User: A phenylalanine on a β-strand sits in the site I am studying, on a thioredoxin family protein from unclassified Rubrivirga.

The target is: MRLVALLLTLAAPPALAQVEWAPLPAALEAAEAQDRPALVYVQAAWCGPCRRLERETFADPAVQDRLRRFTRARLTVDDRDRQHRVDAWRLSEAEWAAHYGAEATPTLVFLAPDGTVLGRQFGFLPSSGLLPILDTALAAAAPAPPEGETRR

The starting antibody Fv is: VH: EVQLVQSGAEVKKPGDSLKISCKGSGYTFTRYFIGWVRQKPGKGLEWMGIISAYDSVTRYSPSSLGQVSISVDKSISTAYLQWSSLKASDTAMYYCARHQRKINQGEFYYLPQYWGQGTLVTVSS VL: QSVLTQPPSVSAAPGQKVTISCSGSNSIIGSQLVSWYQQLPETAPKLLIYENSFRASGIPDRFSGSKSGTSATLGITGLQTGDEADYYCGTWDPSTDSGVFGTGTKVTVL

Backbone model:
């Protein structure tokens, strides 16, 4: 089998456009500045369900399309060394995860543009389970649809 | 510095109409929901209903449906609770509360976060 | 009609701990997120706890919340005279699309 055949069958190489994660302060600052919701993904290297979520669910183009509508940060639940400053607080990633009530992994934390926690989703979900949760979180963050936004 | 400032106390008679107000400040009014909560003398809190400050869509508790009207004027960041004909049993403290729309397991729910100071309504003959 | 039942009153000496229960059906507590409110005498309610266990901004950590099955609990440690108030649990009832408050608990500091 040749790479040329795979390119023809993979006419949607958006699988190569992986979800990008920013540092927590950058994601929160962008959310407020751009009037967009934020998503904080709490995980760890040892978390089997996290690896499955990334391989199976986050690889789905429909899920990726929804995730791009959030600003996005990733926290390592047990990282006590890497720190982030948000407003007056400088905390480790472990302490930020605790602050968001996300001490189990995987956890998705949904934030309004002003940083208000809208909700949390714990555990592995396939695309069919996660898509409606993402859609509801986007609707919760914006009482009215943002101007010009459409489904992709 | 979210603030909800309610109109002053009212003394009314049965059959009177009444419209009380709740003005929001310190936040983007149209992005949140205003709910009303009543507290009869010596009793607990009773949730009455909620309105979207964006599109005026309302929800009423089963006990409040058809008994009161909730509205907004988003041009002045103000929500209202209104009776067409008061009863003595409407005597209560009325609070407005800013609700945050949140999610639980893919479903919406609404959390009262910030509260007004209350409006005492007294209805007596 | 959904009912959140609380004890009418609890009391303890300063420095002690009190707990307040909030009981309901599985559909109103088991599946829903519980909030707690403090109403000091002649004042508006104030949010203490949301989503079962998270403290609202500015609430000291001697206030705590938990939920197990169809019962939620507010805990107050280090009881102070300023904690003398009425306390309410609250949930959202999706079957009626409405908020629900508990029956209320008066905390008395002896």
């Amino acid at each position: 089998m040749r790479l040329v055949a795979l390119l023809l069958t993979l006419a949607a190489p958006p699988a190569l456009a992986q979800v990008e994660w920013a540092p927590l302060p950058a994601a929160l600052e962008a959310a407020e500045a751009q009037d967009r919701p934020a998503l904080v993904y709490v995980q760890a290297a040892w978390c089997g369900p996290c690896r499955r979520l990334e391989r199976e669910t986050f690889a789905d183009p429909a899920v990726q399309d929804r995730l791009r509508r959030f600003t996005r940060a990733r926290l390592t639940v047990d990282d006590r060394d890497r720190q982030h400053r948000v407003d007056a607080w400088r905390l480790s990633e472990a302490e930020w995860a605790a602050h968001y009530g996300a001490e189990a992994t995987p956890t998705l934390v949904f934030l309004a543009p002003d940083g208000t926690v809208l909700g949390r989703q714990f555990g592995f979900l396939p695309s069919s389970g996660l898509l409606p949760i993402l859609d509801t979180a986007l609707a919760a963050a914006a009482p009215a649809p943002p101007e010009g936004e459409t489904r992709r | 510095e979210v603030q909800l400032v309610q109109s002053g106390a009212e003394v009314k008679k049965p059959g009177d109409s009444l419209k009380i107000s709740c003005k929001g400040s310190g936040y983007t009014f149209t992005r949140y929901f205003i709910g009303w909560v009543r507290q009869k003398p010596g009793k607990g809190l009773e949730w009455m209903g909620i309105i979207s400050a964006y599109d005026s869509v309302t929800r009423y508790s089963p006990s409040s449906l058809g008994q009161v009207s909730i509205s907004v004027d988003k041009s002045i960041s103000t929500a209202y609770l209104q009776w067409s004909s008061l009863k003595a049993s409407d005597t209560a403290m009325y609070y407005c509360a800013r609700h945050q729309r949140k999610i639980n397991q893919g479903e919406f729910y609404y959390l009262p976060q910030y509260w007004g100071q209350g409006t005492l309504v007294t209805v007596s003959s | 009609q959904s009912v959140l039942t609380q004890p009418p009153s609890v009391s303890a000496a300063p420095g002690q701990k009190v707990t307040i229960s909030c009981s309901g059906s599985n559909s109103i507590i088991g599946s829903q997120l519980v909030s707690w409110y403090q109403q000091l005498p002649e004042t508006a309610p104030k949010l203490l706890i949301y989503e079962n266990s998270f403290r609202a901004s500015g609430i000291p950590d001697r206030f705590s919340g938990s939920k197990s099955g169809t019962s939620a609990t507010l805990g107050i440690t280090g009881l102070q005279t300023g904690d003398e108030a009425d306390y309410y649990c609250g949930t959202w009832d999706p079957s009626t699309d409405s908020g629900v408050f508990g029956t209320g608990t008066k905390v008395t500091v002896l």

How do they meet?

Advisor: Structures and outcomes here all come from computation, with nothing measured at the bench. Numbering is sequential along each chain.

That phenylalanine is target F110. VH I103 in CDR-H3 rests against it and against target T136 and A137 on a neighbouring helix. Around this patch, VH R101 hydrogen-bonds to backbone at the helix's end, while VH R31 and VL E51 form salt bridges with target D35 and R120, respectively.

User: What does VH Y54→R + R101→Y + I103→F + G106→R do?

Advisor: It is predicted to weaken binding greatly. These CDR-H2 and CDR-H3 positions originally touch the target's F110 patch, helix and following loop. The variant has no reliable pose, so no single substitution can be blamed. The starting design remains the current lead.

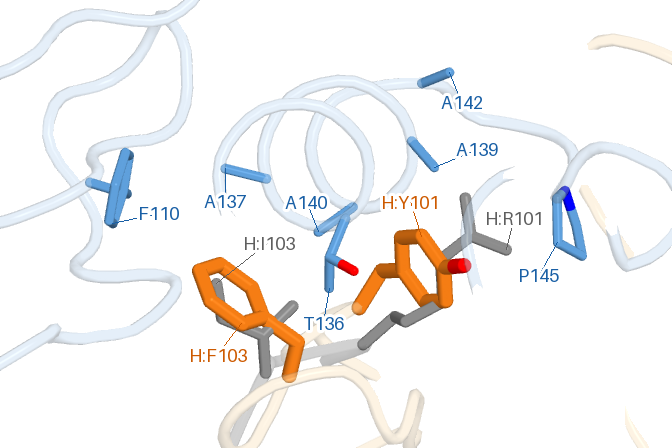
VH I103→F and R101→Y near target F110, T136 and A140, with old side chains gray, new ones orange and target residues blue. Here and below, any dashes link polar atoms that lie close in one sampled model; a bond that most other predictions lack is treated as absent in the text.

User: And VH R31→E + VH Y54→L + VH K102→M + VL F54→Q?

Advisor: This ranks far worse and is dropped. Glutamate at VH 31 would put a negative charge beside target D35, and the rings lying against target P143 and R120 disappear. Either could hurt, but the binder cannot be placed with confidence.

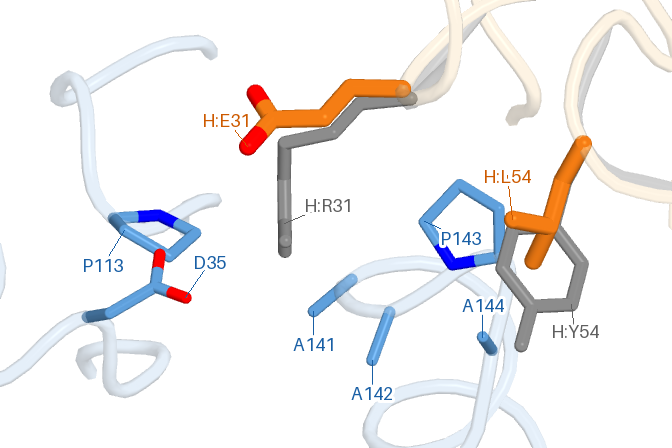
VH R31→E and Y54→L laid onto the earlier pose, near target D35, P143 and A144.

User: How about VH T58→A + VH I103→F + VH E107→N + VL S53→K?

Advisor: It is expected to be a stronger binder, and all four substitutions enter the current lead. VH F103 keeps isoleucine's contacts, including the backbone hydrogen bond with target L118, and adds packing against L118 and G119. The other new residues make little or no contact. Elsewhere, VL F54 reaches target Y100, while VH Y32 and G106 lose their hydrogen bonds to the target. The larger ring plausibly fills the hydrophobic patch better, though its effect is not isolated.

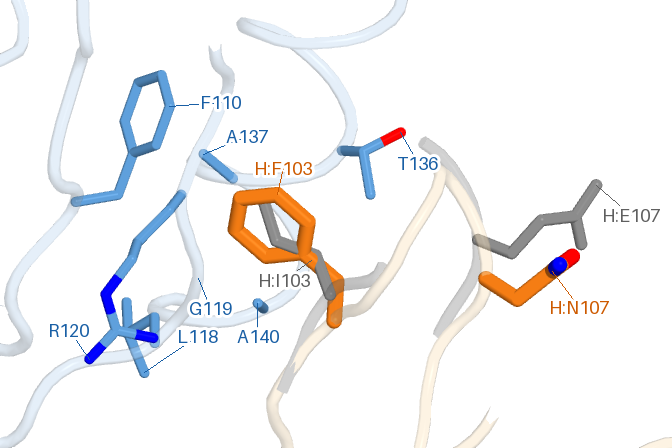
VH I103→F and E107→N with target F110, L118, G119 and T136.

User: What happens with VH F108→I + VL L33→H + VL P94→S?

Advisor: It ranks far better and becomes the current lead. In CDR-H3, VH I108 stays against target A139 and A140 but trades T136 for P146. Neither substituted VL residue touches the target steadily. VH Y32 regains its hydrogen bond to target D114 and the VL T96 backbone gains one to target R152, while VH K102 and VL F54 lose some packing. These contacts do not clearly explain so large a gain or single out its source.

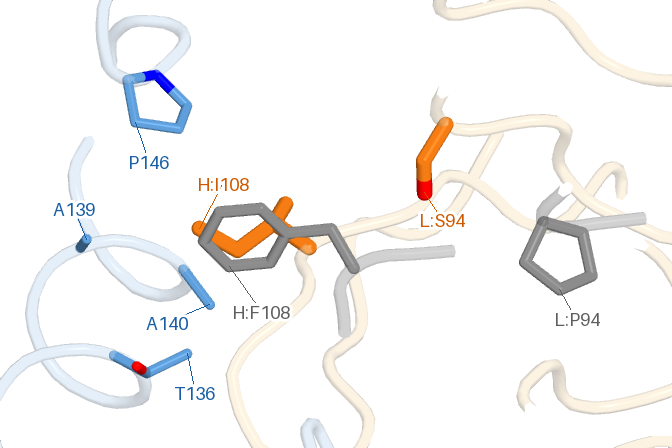
VH F108→I and VL P94→S, shown with target A139, A140 and P146.

User: What about VH I108→M?

Advisor: That is predicted to weaken binding, so isoleucine stays. Methionine keeps the same target neighbours and adds T136 and E149, but VL D97 now lies close to target E149. Repulsion between these acids may outweigh the extra packing, and a flexible side chain may also cost more to hold still.

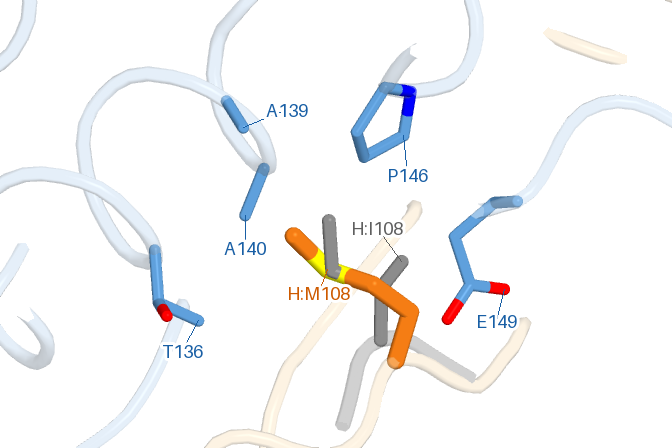
VH I108→M beside target T136, A140, P146 and E149.

User: How does VL E51→W fare?

Advisor: It ranks far worse and is set aside. This CDR-L2 glutamate pairs with target R120. Tryptophan removes the charge and adds bulk, either of which could explain why no dependable pose emerges.

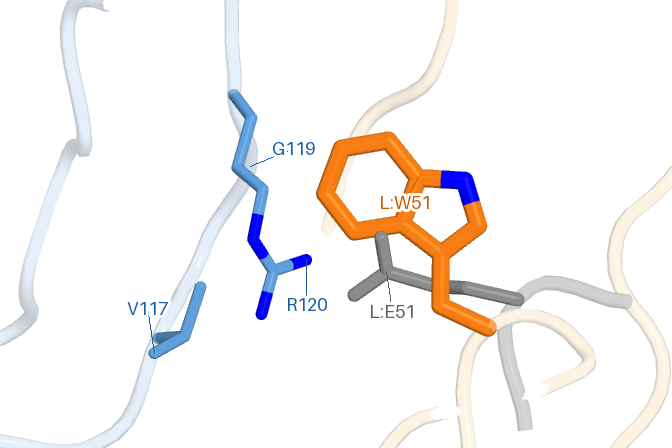
VL E51→W near target V117, G119 and R120.

User: And VH Y32→K?

Advisor: The substitution is predicted to strengthen binding and joins the current lead. In CDR-H1, tyrosine's hydrogen bond to target D114 becomes a salt bridge, so a positive charge probably suits this acidic loop residue better than a neutral hydroxyl. VH Q100 also settles against target T116, while VL T96 loses its bond to target R152.

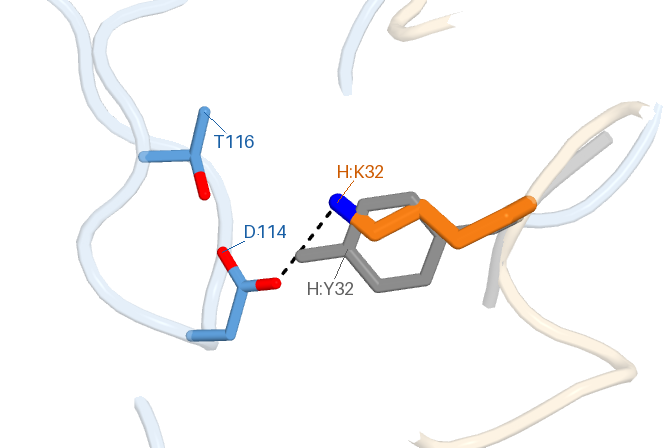
VH Y32→K with target D114 and T116.

User: What comes of VH A58→I + R101→L + N107→S?

Advisor: A much weaker binder is expected, and the current lead stands. VH A58 and N107 only graze the target, whereas VH R101 hydrogen-bonds to the backbone of target A139, A140 and A142. Leucine's side chain cannot do that, making it the likeliest culprit, although the variant's pose is uncertain.

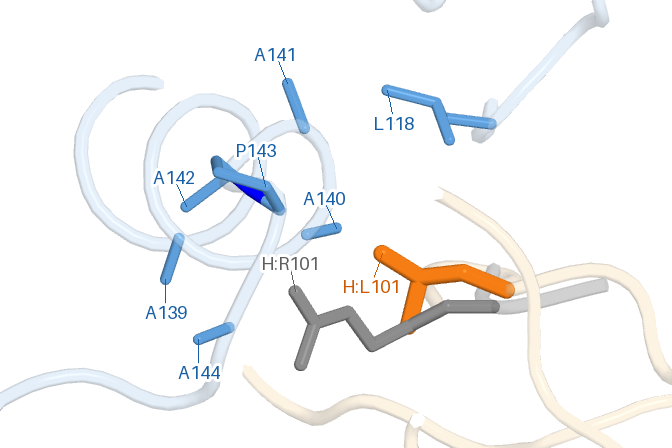
VH R101→L laid onto the earlier pose, near target A139, A140 and A142.

User: What does VH Y54→K do?

Advisor: It ranks worse, so tyrosine is kept. The CDR-H2 ring lies against target P143 and A144, and lysine holds only P143. A salt bridge appears between VH R31 and target E32, as does a hydrogen bond from VH S52 to the target P143 backbone, yet these apparently do not compensate. A flat ring seems the better partner for this proline-rich stretch.

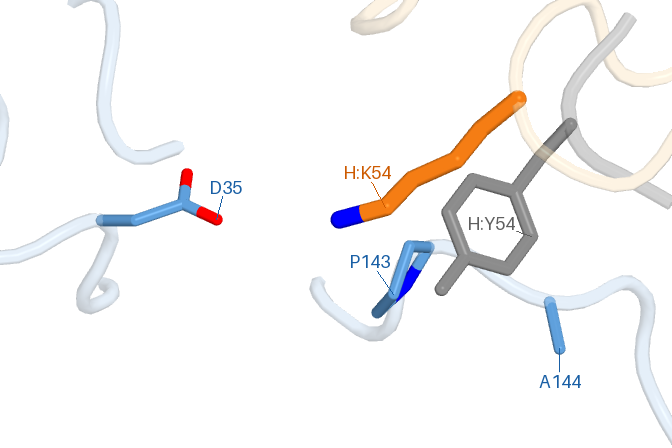
VH Y54→K with target D35, P143 and A144.

User: How about VH R101→I?

Advisor: Binding is predicted to weaken sharply, and arginine stays. The pose moves, and isoleucine merely brushes target V117, L118 and A140, with the backbone hydrogen bonds gone. The C-terminal end of a helix exposes carbonyl oxygens, which probably explains the preference for a long, positive hydrogen-bond donor.

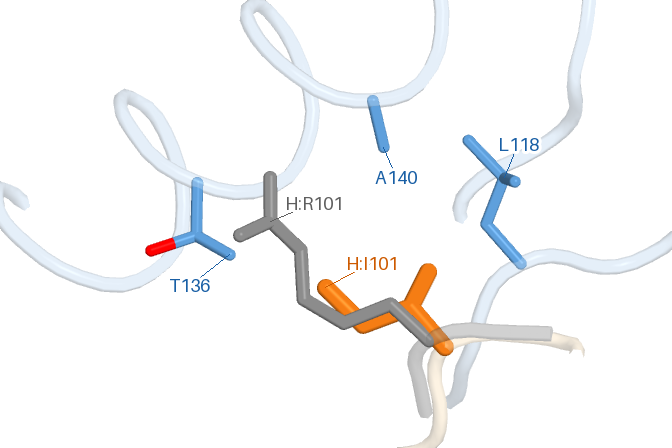
VH R101→I near target L118, T136 and A140, with the old binder laid onto the new pose.

User: And VH R101→K + K102→Y + F103→L + N107→G?

Advisor: This variant ranks far worse and is not kept. With no trustworthy pose, only the old CDR-H3 contacts offer clues. Lysine retains arginine's charge but may not span the same target backbone, leucine offers the F110 patch less surface, and tyrosine replaces a residue bonded to the target V117 backbone. Their effects cannot be separated.

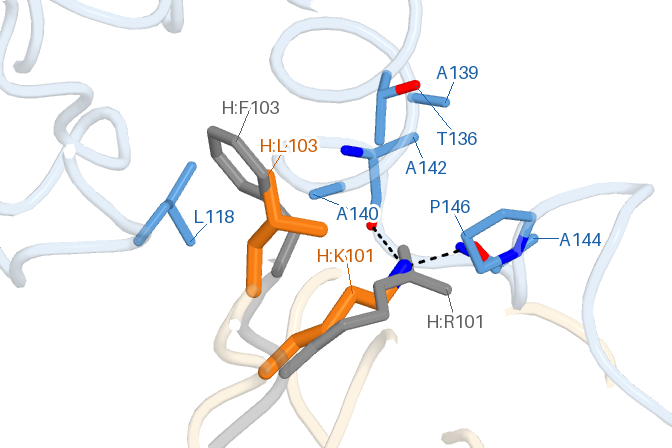
VH R101→K and F103→L near target L118, T136, A140 and A142.

User: What happens with VH F103→P?

Advisor: It is expected to be a far weaker binder, leaving the current lead unchanged. No convincing pose remains. Proline removes the aromatic ring that covers target F110 and its neighbours. It also restricts the backbone and lacks an amide hydrogen, which may disrupt the pairing with target L118.

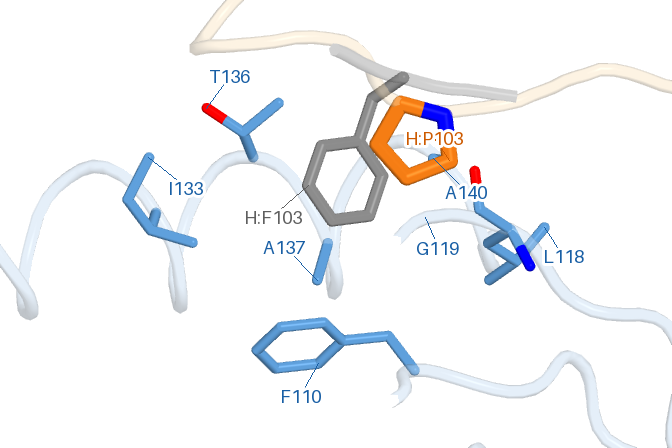
VH F103→P laid onto the earlier pose, among target F110, L118, I133 and A137.

User: How does VH R31→L fare?

Advisor: It ranks far worse, so arginine is retained. This CDR-H1 position goes from a salt bridge with target D35 to no lasting contact. The binder shifts, and VH R101 loses its hydrogen bond to target A140, suggesting that the charge pair helps position the wider interface.

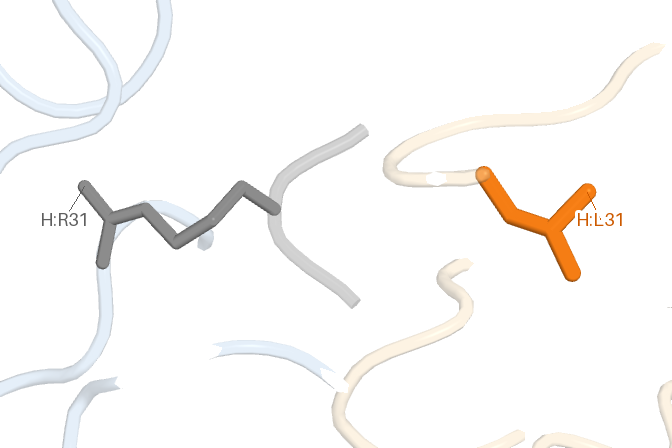
VH R31→L with the old binder laid onto the new pose and no target residue near enough to draw.

User: What about VH F103→Y?

Advisor: That is predicted to weaken binding greatly, and phenylalanine stays. Tyrosine adds only a hydroxyl, yet the binder no longer has a well-defined placement. The largely nonpolar space among target F110, L118 and A137 may offer that group neither room nor a hydrogen-bond partner.

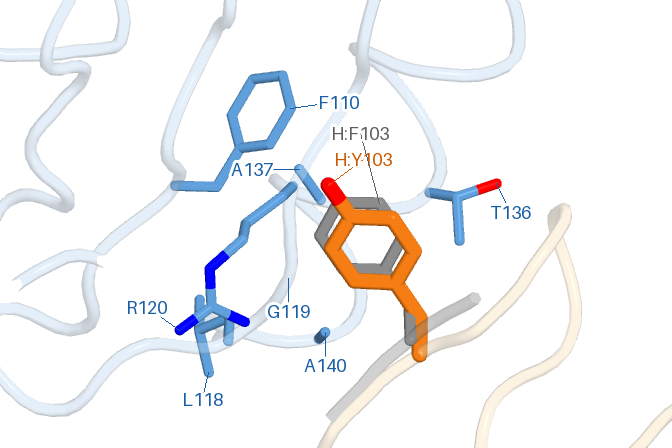
VH F103→Y among target F110, L118, G119 and A137.

User: And VH V57→W?

Advisor: It ranks about the same and is not carried forward. In CDR-H2, valine touches target T150, whereas tryptophan leans on P145 and R151. One contact with the target's tail appears about as useful as another here.

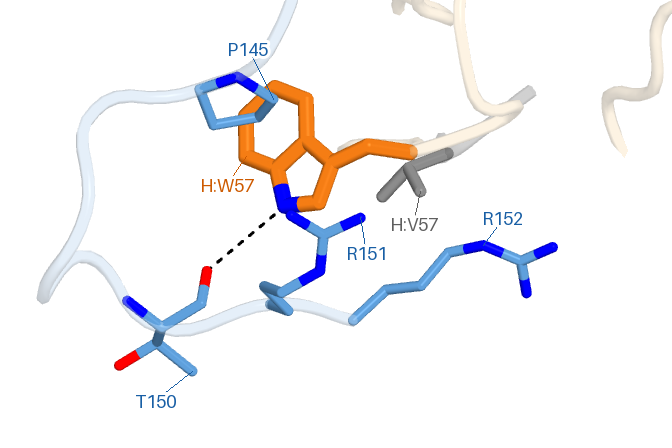
VH V57→W with target P145, T150, R151 and R152.

User: What does VH A58→T + VL F54→M + VL S94→P do?

Advisor: It is expected to be a weaker binder, so the current lead holds. In CDR-L2, VL M54 keeps the contact with target G101 but loses the ring's packing against R120. The other substitutions restore starting residues, with VH 58 still skimming the target's tail and VL 94 making no steady contact. Aromatic rings pair well with arginine, so that loss is a plausible cause, but the reversions may contribute.

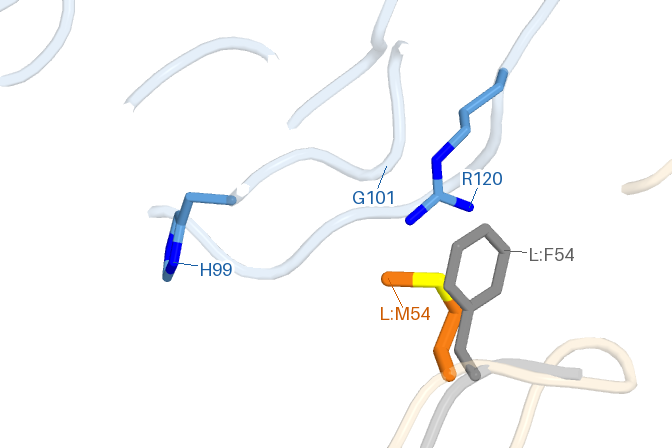
VL F54→M near target H99, G101 and R120.

User: Which design is best overall?

Advisor: It carries VH Y32→K + T58→A + I103→F + E107→N + F108→I and VL L33→H + S53→K + P94→S. It ranks far better than the start, and its interface is predicted with confidence.

Its sequence is: VH: EVQLVQSGAEVKKPGDSLKISCKGSGYTFTRKFIGWVRQKPGKGLEWMGIISAYDSVARYSPSSLGQVSISVDKSISTAYLQWSSLKASDTAMYYCARHQRKFNQGNIYYLPQYWGQGTLVTVSS VL: QSVLTQPPSVSAAPGQKVTISCSGSNSIIGSQHVSWYQQLPETAPKLLIYENKFRASGIPDRFSGSKSGTSATLGITGLQTGDEADYYCGTWDSSTDSGVFGTGTKVTVL

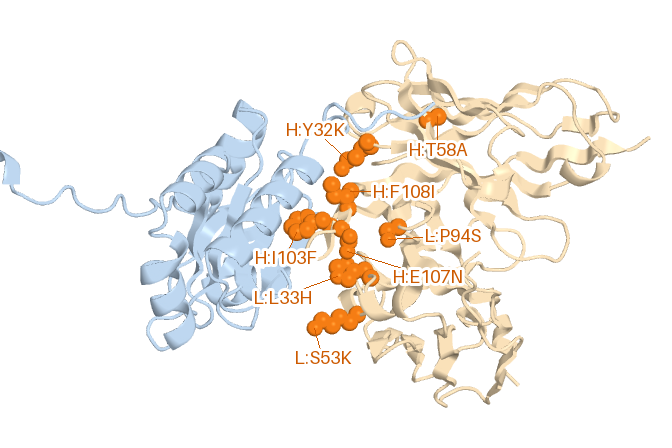
The whole final complex, with the target pale blue, the binder pale orange and side chains that differ from the start as orange spheres.

User: What does this target want from a binder?

Advisor: The predictions favor a hydrophobic centre surrounded by matched charges. In CDR-H3, that means phenylalanine at VH 103 against target F110 and L118, arginine at VH 101 for the helix-end backbone, and isoleucine over methionine at VH 108. Around them, VH R31 and K32 meet target D35 and D114, and VL E51 meets target R120. An aromatic ring is favored at VH 54 and, less certainly, at VL 54, while VH 57 accepts valine or tryptophan.

They argue against replacing those charged anchors with hydrophobic residues, putting tyrosine or proline at VH 103, or adding contacts at the price of bringing like charges together.